The target was the HicB-like antitoxin of toxin-antitoxin system domain-containing protein.

Target sequence: MKFPIAIHKDKGSDYGVIVPDFPGCHSWGETIELALTNTIEAIELWVESAIEGGMSVEFKPSTVESLRQNPDYVDAIWAMVDVDPSERAH

Starting nanobody (VHH), numbered sequentially along the chain: EVQLVESGGGVVQPGRSLRLSCAASGFTRSLYTLHWVRQAPGKGLEWIGNIFGSFGAEYNPSLKSLVTISRDDSTNTLYLQMNSLRAEDTAIYYCARSEPNGGPALFGEMYWGKGTLVTVSS

Here is the predicted structure of the unmutated complex.
Amino acid sequence: MKFPIAIHKDKGSDYGVIVPDFPGCHSWGETIELALTNTIEAIELWVESAIEGGMSVEFKPSTVESLRQNPDYVDAIWAMVDVDPSERAH
Amino acid sequence: EVQLVESGGGVVQPGRSLRLSCAASGFTRSLYTLHWVRQAPGKGLEWIGNIFGSFGAEYNPSLKSLVTISRDDSTNTLYLQMNSLRAEDTAIYYCARSEPNGGPALFGEMYWGKGTLVTVSS
Repeated sequence: MKFPIAIHKDKGSDYGVIVPDFPGCHSWGETIELALTNTIEAIELWVESAIEGGMSVEFKPSTVESLRQNPDYVDAIWAMVDVDPSERAH
Repeated sequence: EVQLVESGGGVVQPGRSLRLSCAASGFTRSLYTLHWVRQAPGKGLEWIGNIFGSFGAEYNPSLKSLVTISRDDSTNTLYLQMNSLRAEDTAIYYCARSEPNGGPALFGEMYWGKGTLVTVSS
């Protein structure tokens, strides 16, 4: 499944990443490429931890088009990451 | 050393609003997450939302319309605005900090404040 991610970089910081479909799923990287790789792992860990903690997790990816309308994301760099979070469920 | 001190709790009538504060101290890098979490009597912890770095707030979808989270960078203070309070909003409200690459709030390593009690009662 492909999930939108929001990437931002403040001065003096690394790239920070939020995954809007998984609230609290955060990642980072020194480059955009590292941030993307780390975010895939962060999503997988987020789902695994949520299931182990007894949360019901529903996979409904948002679209970048809809998320870009939110002013909280006005300066974000958008990317899509391909991850199968259901493979972490047993 | 990171310290988190919540304030603003108390008894409030249904339908009223309340703003909670969390004073954070210690090292700050823009890439850490501050959360609001609550625990109603007899219930487990419920994640309310967070702020990560300079991004806007993220919310528990079931609470999104009821709360607003903000941060004042000049005072390093996190706020929780709650409107139209109901009896089911009675809980201890916690401020917490986590590092990136953790799982969802409640399931990764967290640094917790002491909590502040909100009682919504006639």

All structures, and all judgments of stronger, weaker or unchanged binding, were computed rather than measured.

The first variant, p.Leu31Gly + p.Thr33Lys + p.Asn50Tyr + p.Glu58Ile, was computed to be strongly unfavorable relative to its parent, the starting nanobody. Binder Thr33 and Glu58 had hydrogen-bonded to target His26, and Glu58 also to the backbone of target Gly24. An isoleucine side chain cannot make such bonds, but the variant could not be placed reliably, and no single swap could be blamed.

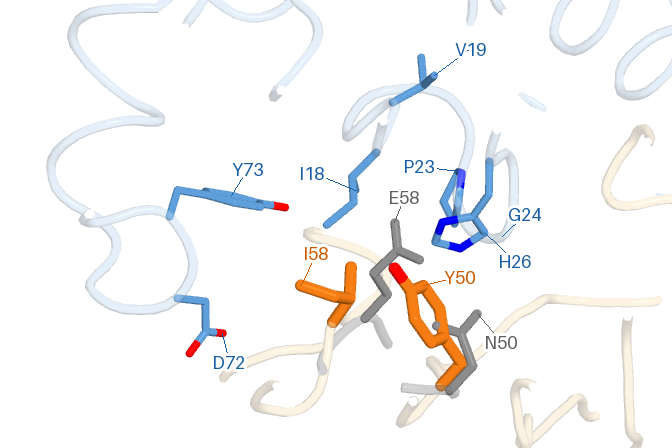
The swaps p.Glu58Ile and p.Asn50Tyr near target Ile18, Gly24 and His26, with old side chains gray, new ones orange and target residues blue. In every panel, a dashed line is a polar contact in that particular model; the description keeps to bonds found in a majority of the models.

In CDR3, p.Asn101His was computed to be neutral. Binder Asn101 had formed a backbone-to-backbone hydrogen bond with target His26, whereas the histidine lay against target Trp28. The new packing may have offset the lost bond, and the parent was kept.

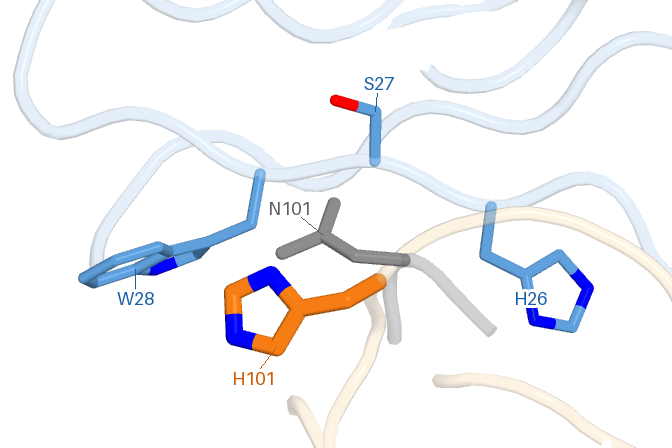
The swap p.Asn101His beside target His26, Ser27 and Trp28.

The combination p.Thr33Gln + p.Phe52Tyr + p.Gly56Asn + p.Asn101Leu was computed to be unfavorable. In the parent, Phe52 of CDR2 covered the target strand residues Gly16, Val17, Ile18 and His26. Burying an added hydroxyl there could be costly, although no dependable model of the complex emerged to support that explanation.

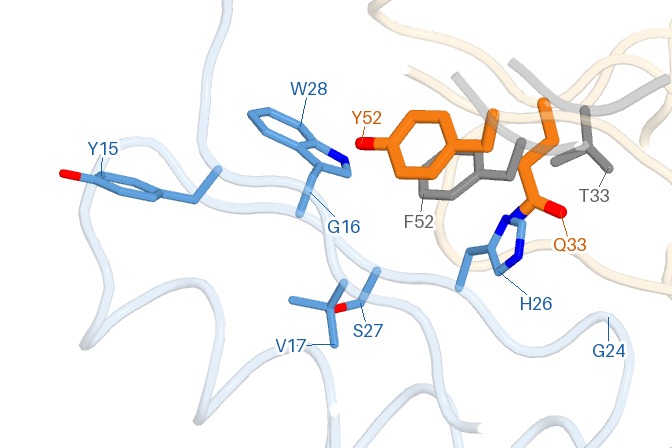
The swaps p.Phe52Tyr and p.Thr33Gln near target Gly16, Val17 and His26.

For p.Ser54Ala + p.Phe55Asn + p.Tyr59Phe + p.Phe107His, the computed effect was highly unfavorable. Binder Phe55 had rested on target Ala6, Ile7, His8, Gly16 and Ile18, while binder Ser54 hydrogen-bonded to target Asp10. The variant's placement was uncertain, but removing both the ring and the hydroxyl plausibly undermined the CDR2 contact.

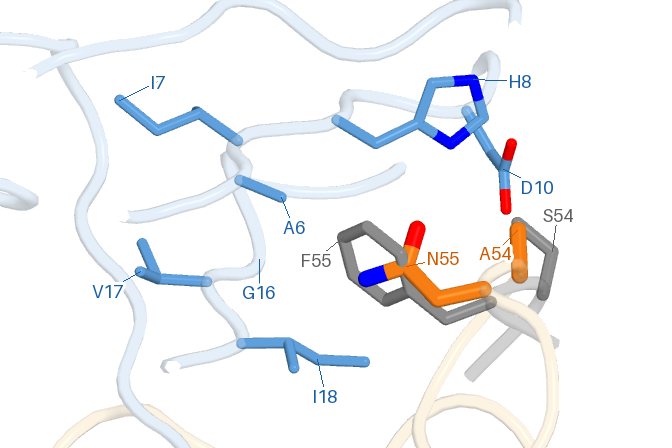
The swaps p.Phe55Asn and p.Ser54Ala, overlaid on the parent's pose near target His8, Asp10 and Ile18.

The variant p.Asn50Tyr + p.Phe52Gln + p.Pro100Asn + p.Pro104Tyr was computed to be markedly unfavorable. It replaced the binder's Phe52 ring with a polar amide and removed prolines that had met target Trp28 (Pro100) and the target helix at Trp46, Ser49 and Ala50 (Pro104). Lost nonpolar packing was a possible cause, though the new contacts could not be established.

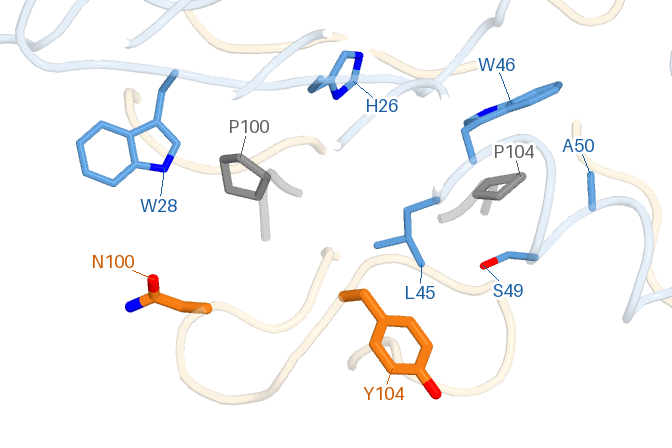
The swaps p.Pro104Tyr and p.Pro100Asn, overlaid on the parent's pose near target Trp28, Trp46 and Ser49.

An unfavorable result was computed for p.Ser30Leu + p.Leu31Tyr + p.Glu58Thr + p.Gly103Thr. Binder Leu31 had touched target Asp14, and binder Glu58 had reached target Ile18, Gly24 and His26. Threonine may have been too short to keep the glutamate's hydrogen bonds, but there was no trustworthy structure against which to check this.

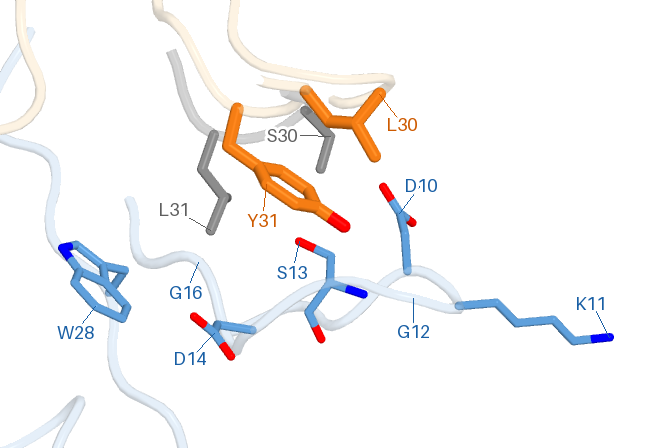
The swaps p.Leu31Tyr and p.Ser30Leu, overlaid on the parent's pose near target Ser13, Asp14 and Trp28.

Together, p.Leu31Phe + p.Phe55Trp + p.Asn101Leu + p.Pro104Gly were computed to be roughly neutral. Binder Trp55 met only target His8 and Ala76, giving up much of the phenylalanine's strand contact, and Gly104 lost the proline's hold on the target helix. In exchange, binder Phe31 spread across target Asp14, Gly16 and Trp28. Binder Leu101 shifted its backbone hydrogen bond from target His26 to Trp28 and lay against target Asn38, Glu41 and Ala42. Gains and losses apparently balanced, and the parent was retained.

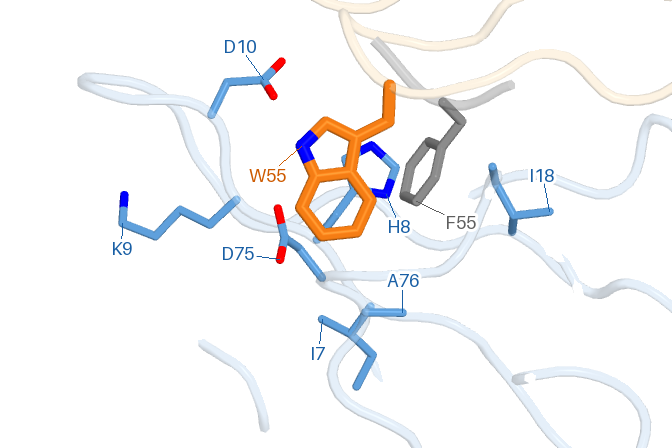
The swap p.Phe55Trp near target His8, Ile18 and Ala76.

The single swap p.Gly102Leu made essentially no computed difference and was not adopted. Neither residue held a stable contact with the target, which probably explained the tolerance. Added packing elsewhere, of binder Trp47 on target Gly24 and binder Ser54 on target His8, brought no evident benefit.

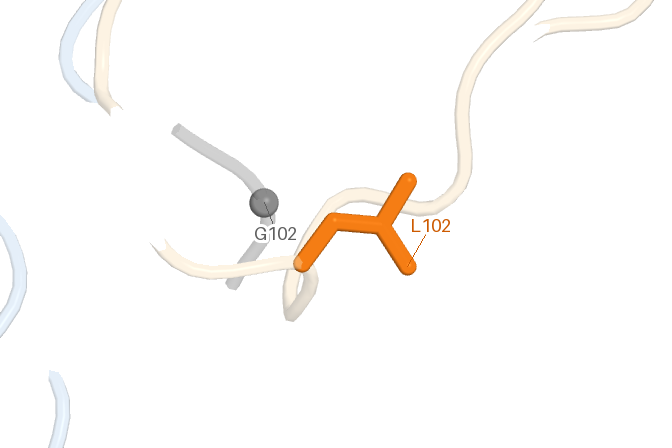
The swap p.Gly102Leu, with the parent overlaid on the variant's pose and no target residue close enough to draw.

The variant p.Thr33Val + p.Gly56Pro + p.Pro100Ser + p.Gly103Pro was computed to be favorable and became the parent. Where the glycines had only grazed the surface, binder Pro56 now sat against target loop residues Asp72 and Tyr73, and binder Pro103 against target helix residues Leu45 and Trp46. Proline adds nonpolar surface and restricts the backbone, and either property might have helped, although the swaps were not separated. Binder Val33 still touched target His26 without the threonine's hydrogen bond, and binder Asn50 bonded to that histidine instead. Binder Ser100 kept little contact with target Trp28, and binder Asn101 lost its backbone bond to target His26.

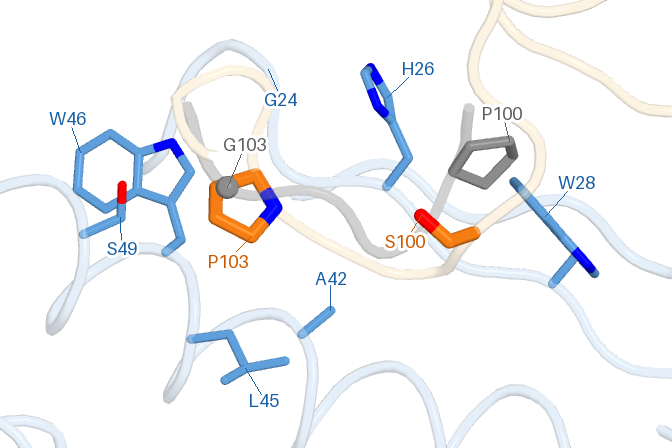
The swaps p.Gly103Pro and p.Pro100Ser near target Trp28, Leu45 and Trp46.

Against this parent, p.Leu31Phe + p.Pro56Gly + p.Glu99Asp + p.Asn101Ala was computed to be strongly unfavorable. It removed the binder proline next to target Asp72 and Tyr73 and truncated binder Asn101, which had touched target Ser27 and bonded to the backbone of target Trp28. Either loss might have mattered, but the variant's binding mode remained unresolved.

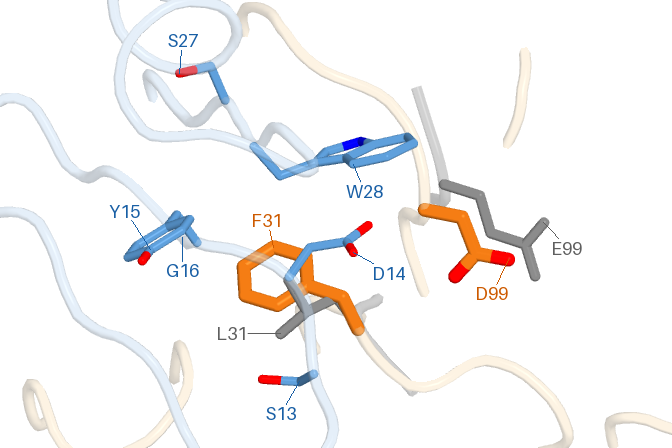
The swaps p.Leu31Phe and p.Glu99Asp near target Ser13, Asp14 and Trp28.

With p.Phe55Trp + p.Glu99Asp + p.Pro103Gly + p.Ala105Pro, the computed outcome was unfavorable. Binder Phe55 had fitted against the target strands, and binder Pro103 against target Leu45 and Trp46. No reliable arrangement was obtained, so a poorer fit of the larger ring and a looser CDR3 remained conjectures.

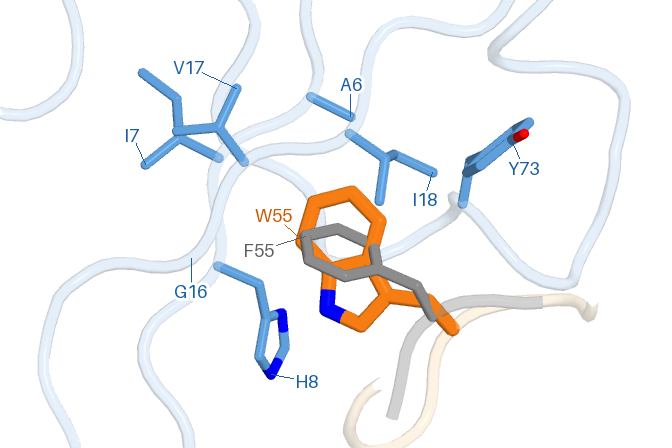
The swap p.Phe55Trp beside target Ala6, His8, Ile18 and Tyr73.

The set p.Val33Ser + p.Pro103Trp + p.Ala105Phe + p.Leu106Ser was computed to be favorable and was carried forward. Binder Ser33 preserved the packing on target His26, and binder Trp103 met target Gly24, Trp46 and Ser49 where proline had met Leu45 and Trp46. Binder Phe105, like the alanine, only brushed target Ser49, while Ser106 lost the leucine's contact with it. Elsewhere, binder Arg29, Phe52 and Pro61 gained contacts with target Trp28, Ser27 and Pro23, respectively, but binder Asn50 and Glu58 lost their hydrogen bonds to target His26. These mixed changes did not identify the source of the gain.

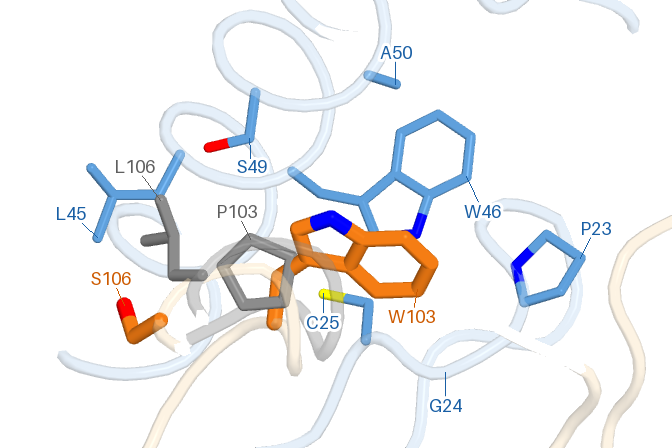
The swaps p.Pro103Trp and p.Leu106Ser near target Gly24, Trp46 and Ser49.

The reversion p.Trp103Pro was computed to be favorable on its own and gave the next parent. Proline returned to target Leu45 and Trp46, giving up the tryptophan's contacts with target Gly24 and Ser49. The binder's framework residues Trp47 and Asn60 now reached target Met55, and binder Glu58 packed against target Gly24, although binder Asn101 left target Asn38. The compact, rigid ring may have suited the helix better than a bulky indole and let the framework settle closer.

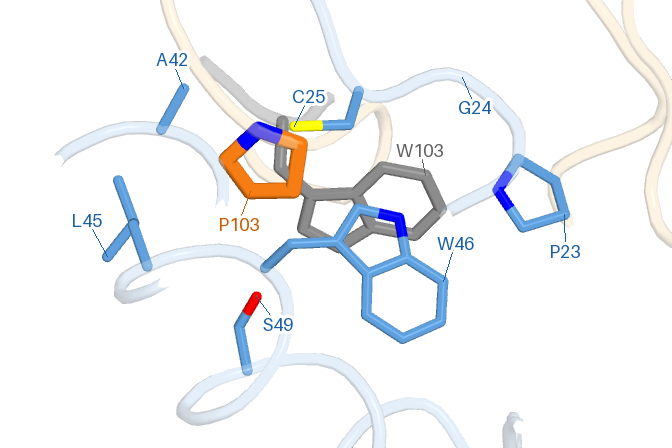
The swap p.Trp103Pro near target Gly24, Leu45, Trp46 and Ser49.

A large unfavorable effect was computed for p.Arg29Leu + p.Ser30Tyr + p.Phe55Leu + p.Phe105Ser. In the parent, binder Arg29 formed a salt bridge with target Asp14, and binder Phe105 now lay against target Trp46, Ser49, Ala50 and Met55. The swaps removed that charge along with the aromatic rings at binder positions 55 and 105. Several patches probably suffered at once, though the variant could not be positioned with confidence.

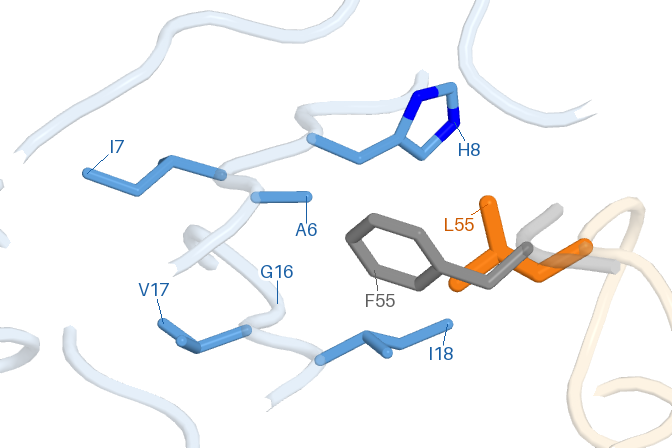
The swap p.Phe55Leu beside target Ala6, His8, Gly16 and Ile18.

The variant p.Ser33Thr + p.Phe55Trp + p.Glu99Asp + p.Gly108Ala was computed to be unfavorable. Binder Thr33 added a hydrogen bond to target His26, binder Asp99 kept the backbone bond to target Trp28, and binder position 108 still made no lasting contact. Binder Trp55 reached target Tyr73 and Ala76 but left Gly16 and Val17. The bond from binder Ser54 to target Asp10 also disappeared, as did the contact of binder Trp47 with target Met55. The larger ring may have displaced CDR2, although its effect was not isolated.

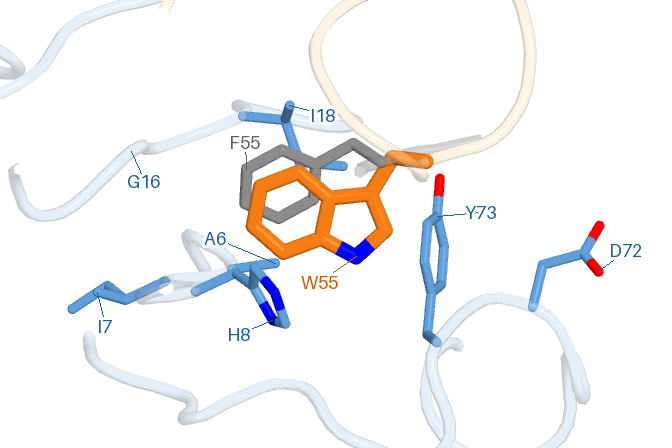
The swap p.Phe55Trp near target His8, Gly16, Ile18 and Tyr73.

By itself, p.Phe55His was computed to be strongly unfavorable. The histidine touched the same target strand residues as phenylalanine and even added hydrogen bonds to target His8 and the Gly16 backbone, so local contacts alone did not explain the result. Burying a polar imidazole on this largely nonpolar patch may have cost more in lost hydration than the bonds repaid. Farther away, binder Trp47, Asn60 and Pro61 all lost contact with target Met55.

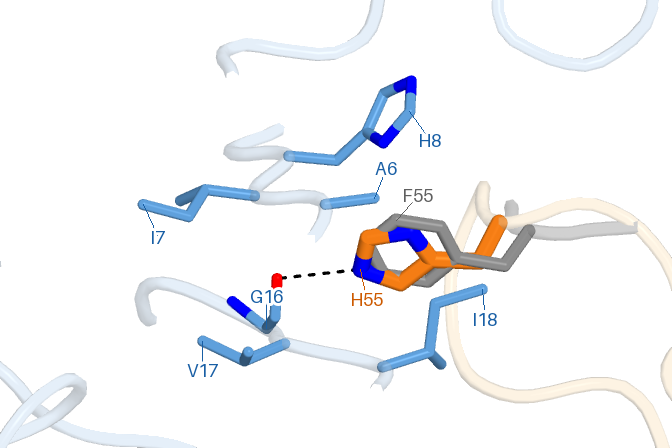
The swap p.Phe55His beside target His8, Gly16, Val17 and Ile18.

For p.Leu31Phe + p.Ser33Thr + p.Phe55Trp + p.Asn101Ala, the computed change was highly unfavorable. Binder Phe31 extended the leucine's footprint to target Ser13, Tyr15 and Gly16, and binder Thr33 bonded to target His26. However, binder Trp55 again left target Gly16 and Val17, and binder Ser54 lost its bond to target Asp10. Binder Ala101 still touched target Ser27 but lacked the asparagine's hydrogen bonds to target Trp28. These losses appeared to outweigh the broader CDR1 contact.

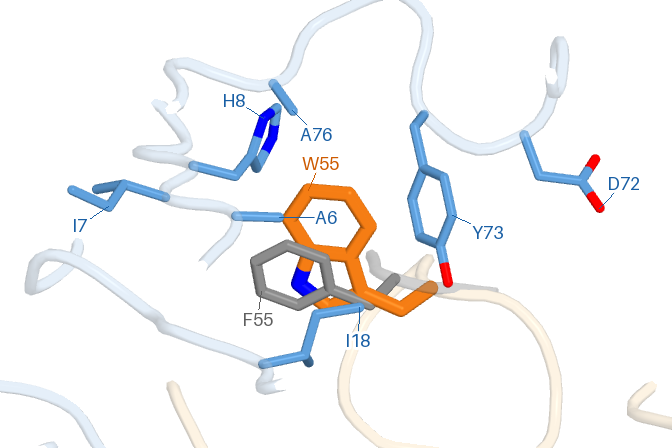
The swap p.Phe55Trp near target His8, Ile18, Tyr73 and Ala76.

The combination p.Glu58Tyr + p.Glu99Phe + p.Pro103Val + p.Pro104Thr was computed to be markedly unfavorable. Binder Glu58 had lain against target Ile18 and Gly24, and the binder's adjacent prolines against target Leu45, Trp46 and Gly24. Added aromatic bulk and a more flexible CDR3 could each have disturbed the fit, but the modelled complex was too uncertain to tell.

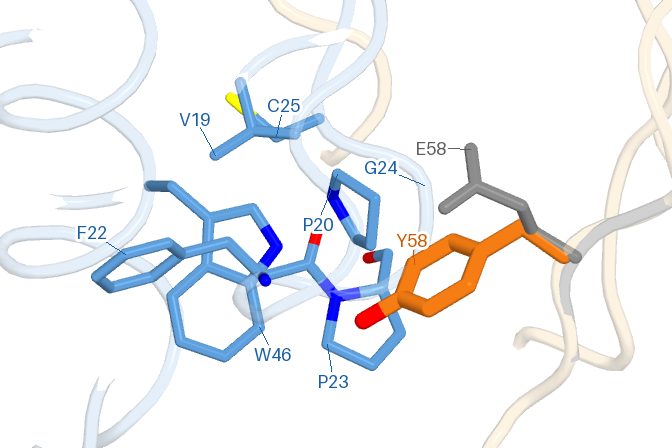
The swap p.Glu58Tyr, overlaid on the parent's pose near target Pro23, Gly24 and Trp46.

The best design overall was the parent produced by p.Trp103Pro, which differed from the start by p.Thr33Ser + p.Gly56Pro + p.Pro100Ser + p.Gly103Pro + p.Ala105Phe + p.Leu106Ser. It was computed to be far more favorable than the start, and its interface was predicted with moderate confidence.

Its sequence was: EVQLVESGGGVVQPGRSLRLSCAASGFTRSLYSLHWVRQAPGKGLEWIGNIFGSFPAEYNPSLKSLVTISRDDSTNTLYLQMNSLRAEDTAIYYCARSESNGPPFSFGEMYWGKGTLVTVSS

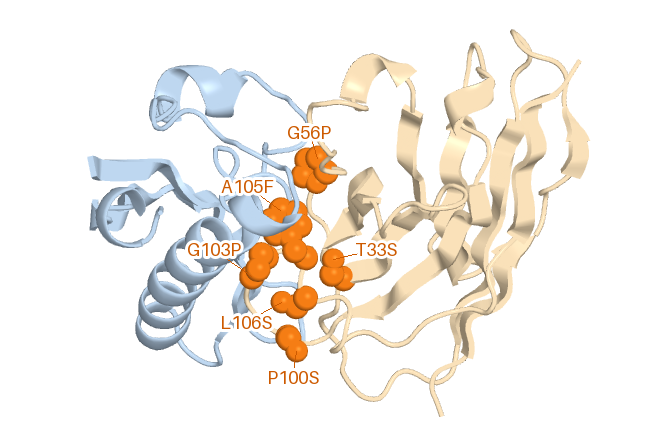
The whole final complex, with the target pale blue, the binder pale orange and side chains that differ from the start as orange spheres.

Against this target, the predictions favored a binder that covered the strands around target Gly16 and Ile18 with phenylalanines at positions 52 and 55. They also favored compact prolines at binder position 103, against target Leu45 and Trp46, and at binder position 56, against target Asp72 and Tyr73. Binder Phe105 supplied aromatic packing on the target helix and joined framework Trp47 at target Met55. Of these preferences, only phenylalanine over histidine at 55 and proline over tryptophan at 103 rested on single swaps.

Around this core, the favored design paired binder Arg29 with target Asp14, binder Ser54 with target Asp10, and binder Asn101 with target Trp28. A small side chain at binder position 33 lay against target His26, and the CDR3 backbone hydrogen-bonded to target His26 and Trp28. The predictions argued against a polar residue at binder position 55, even one that added hydrogen bonds, and no variant with tryptophan or leucine there improved on its parent. Less directly, they disfavored combinations that replaced binder Phe52 or Glu58, or returned binder Pro56 or Pro103 to glycine.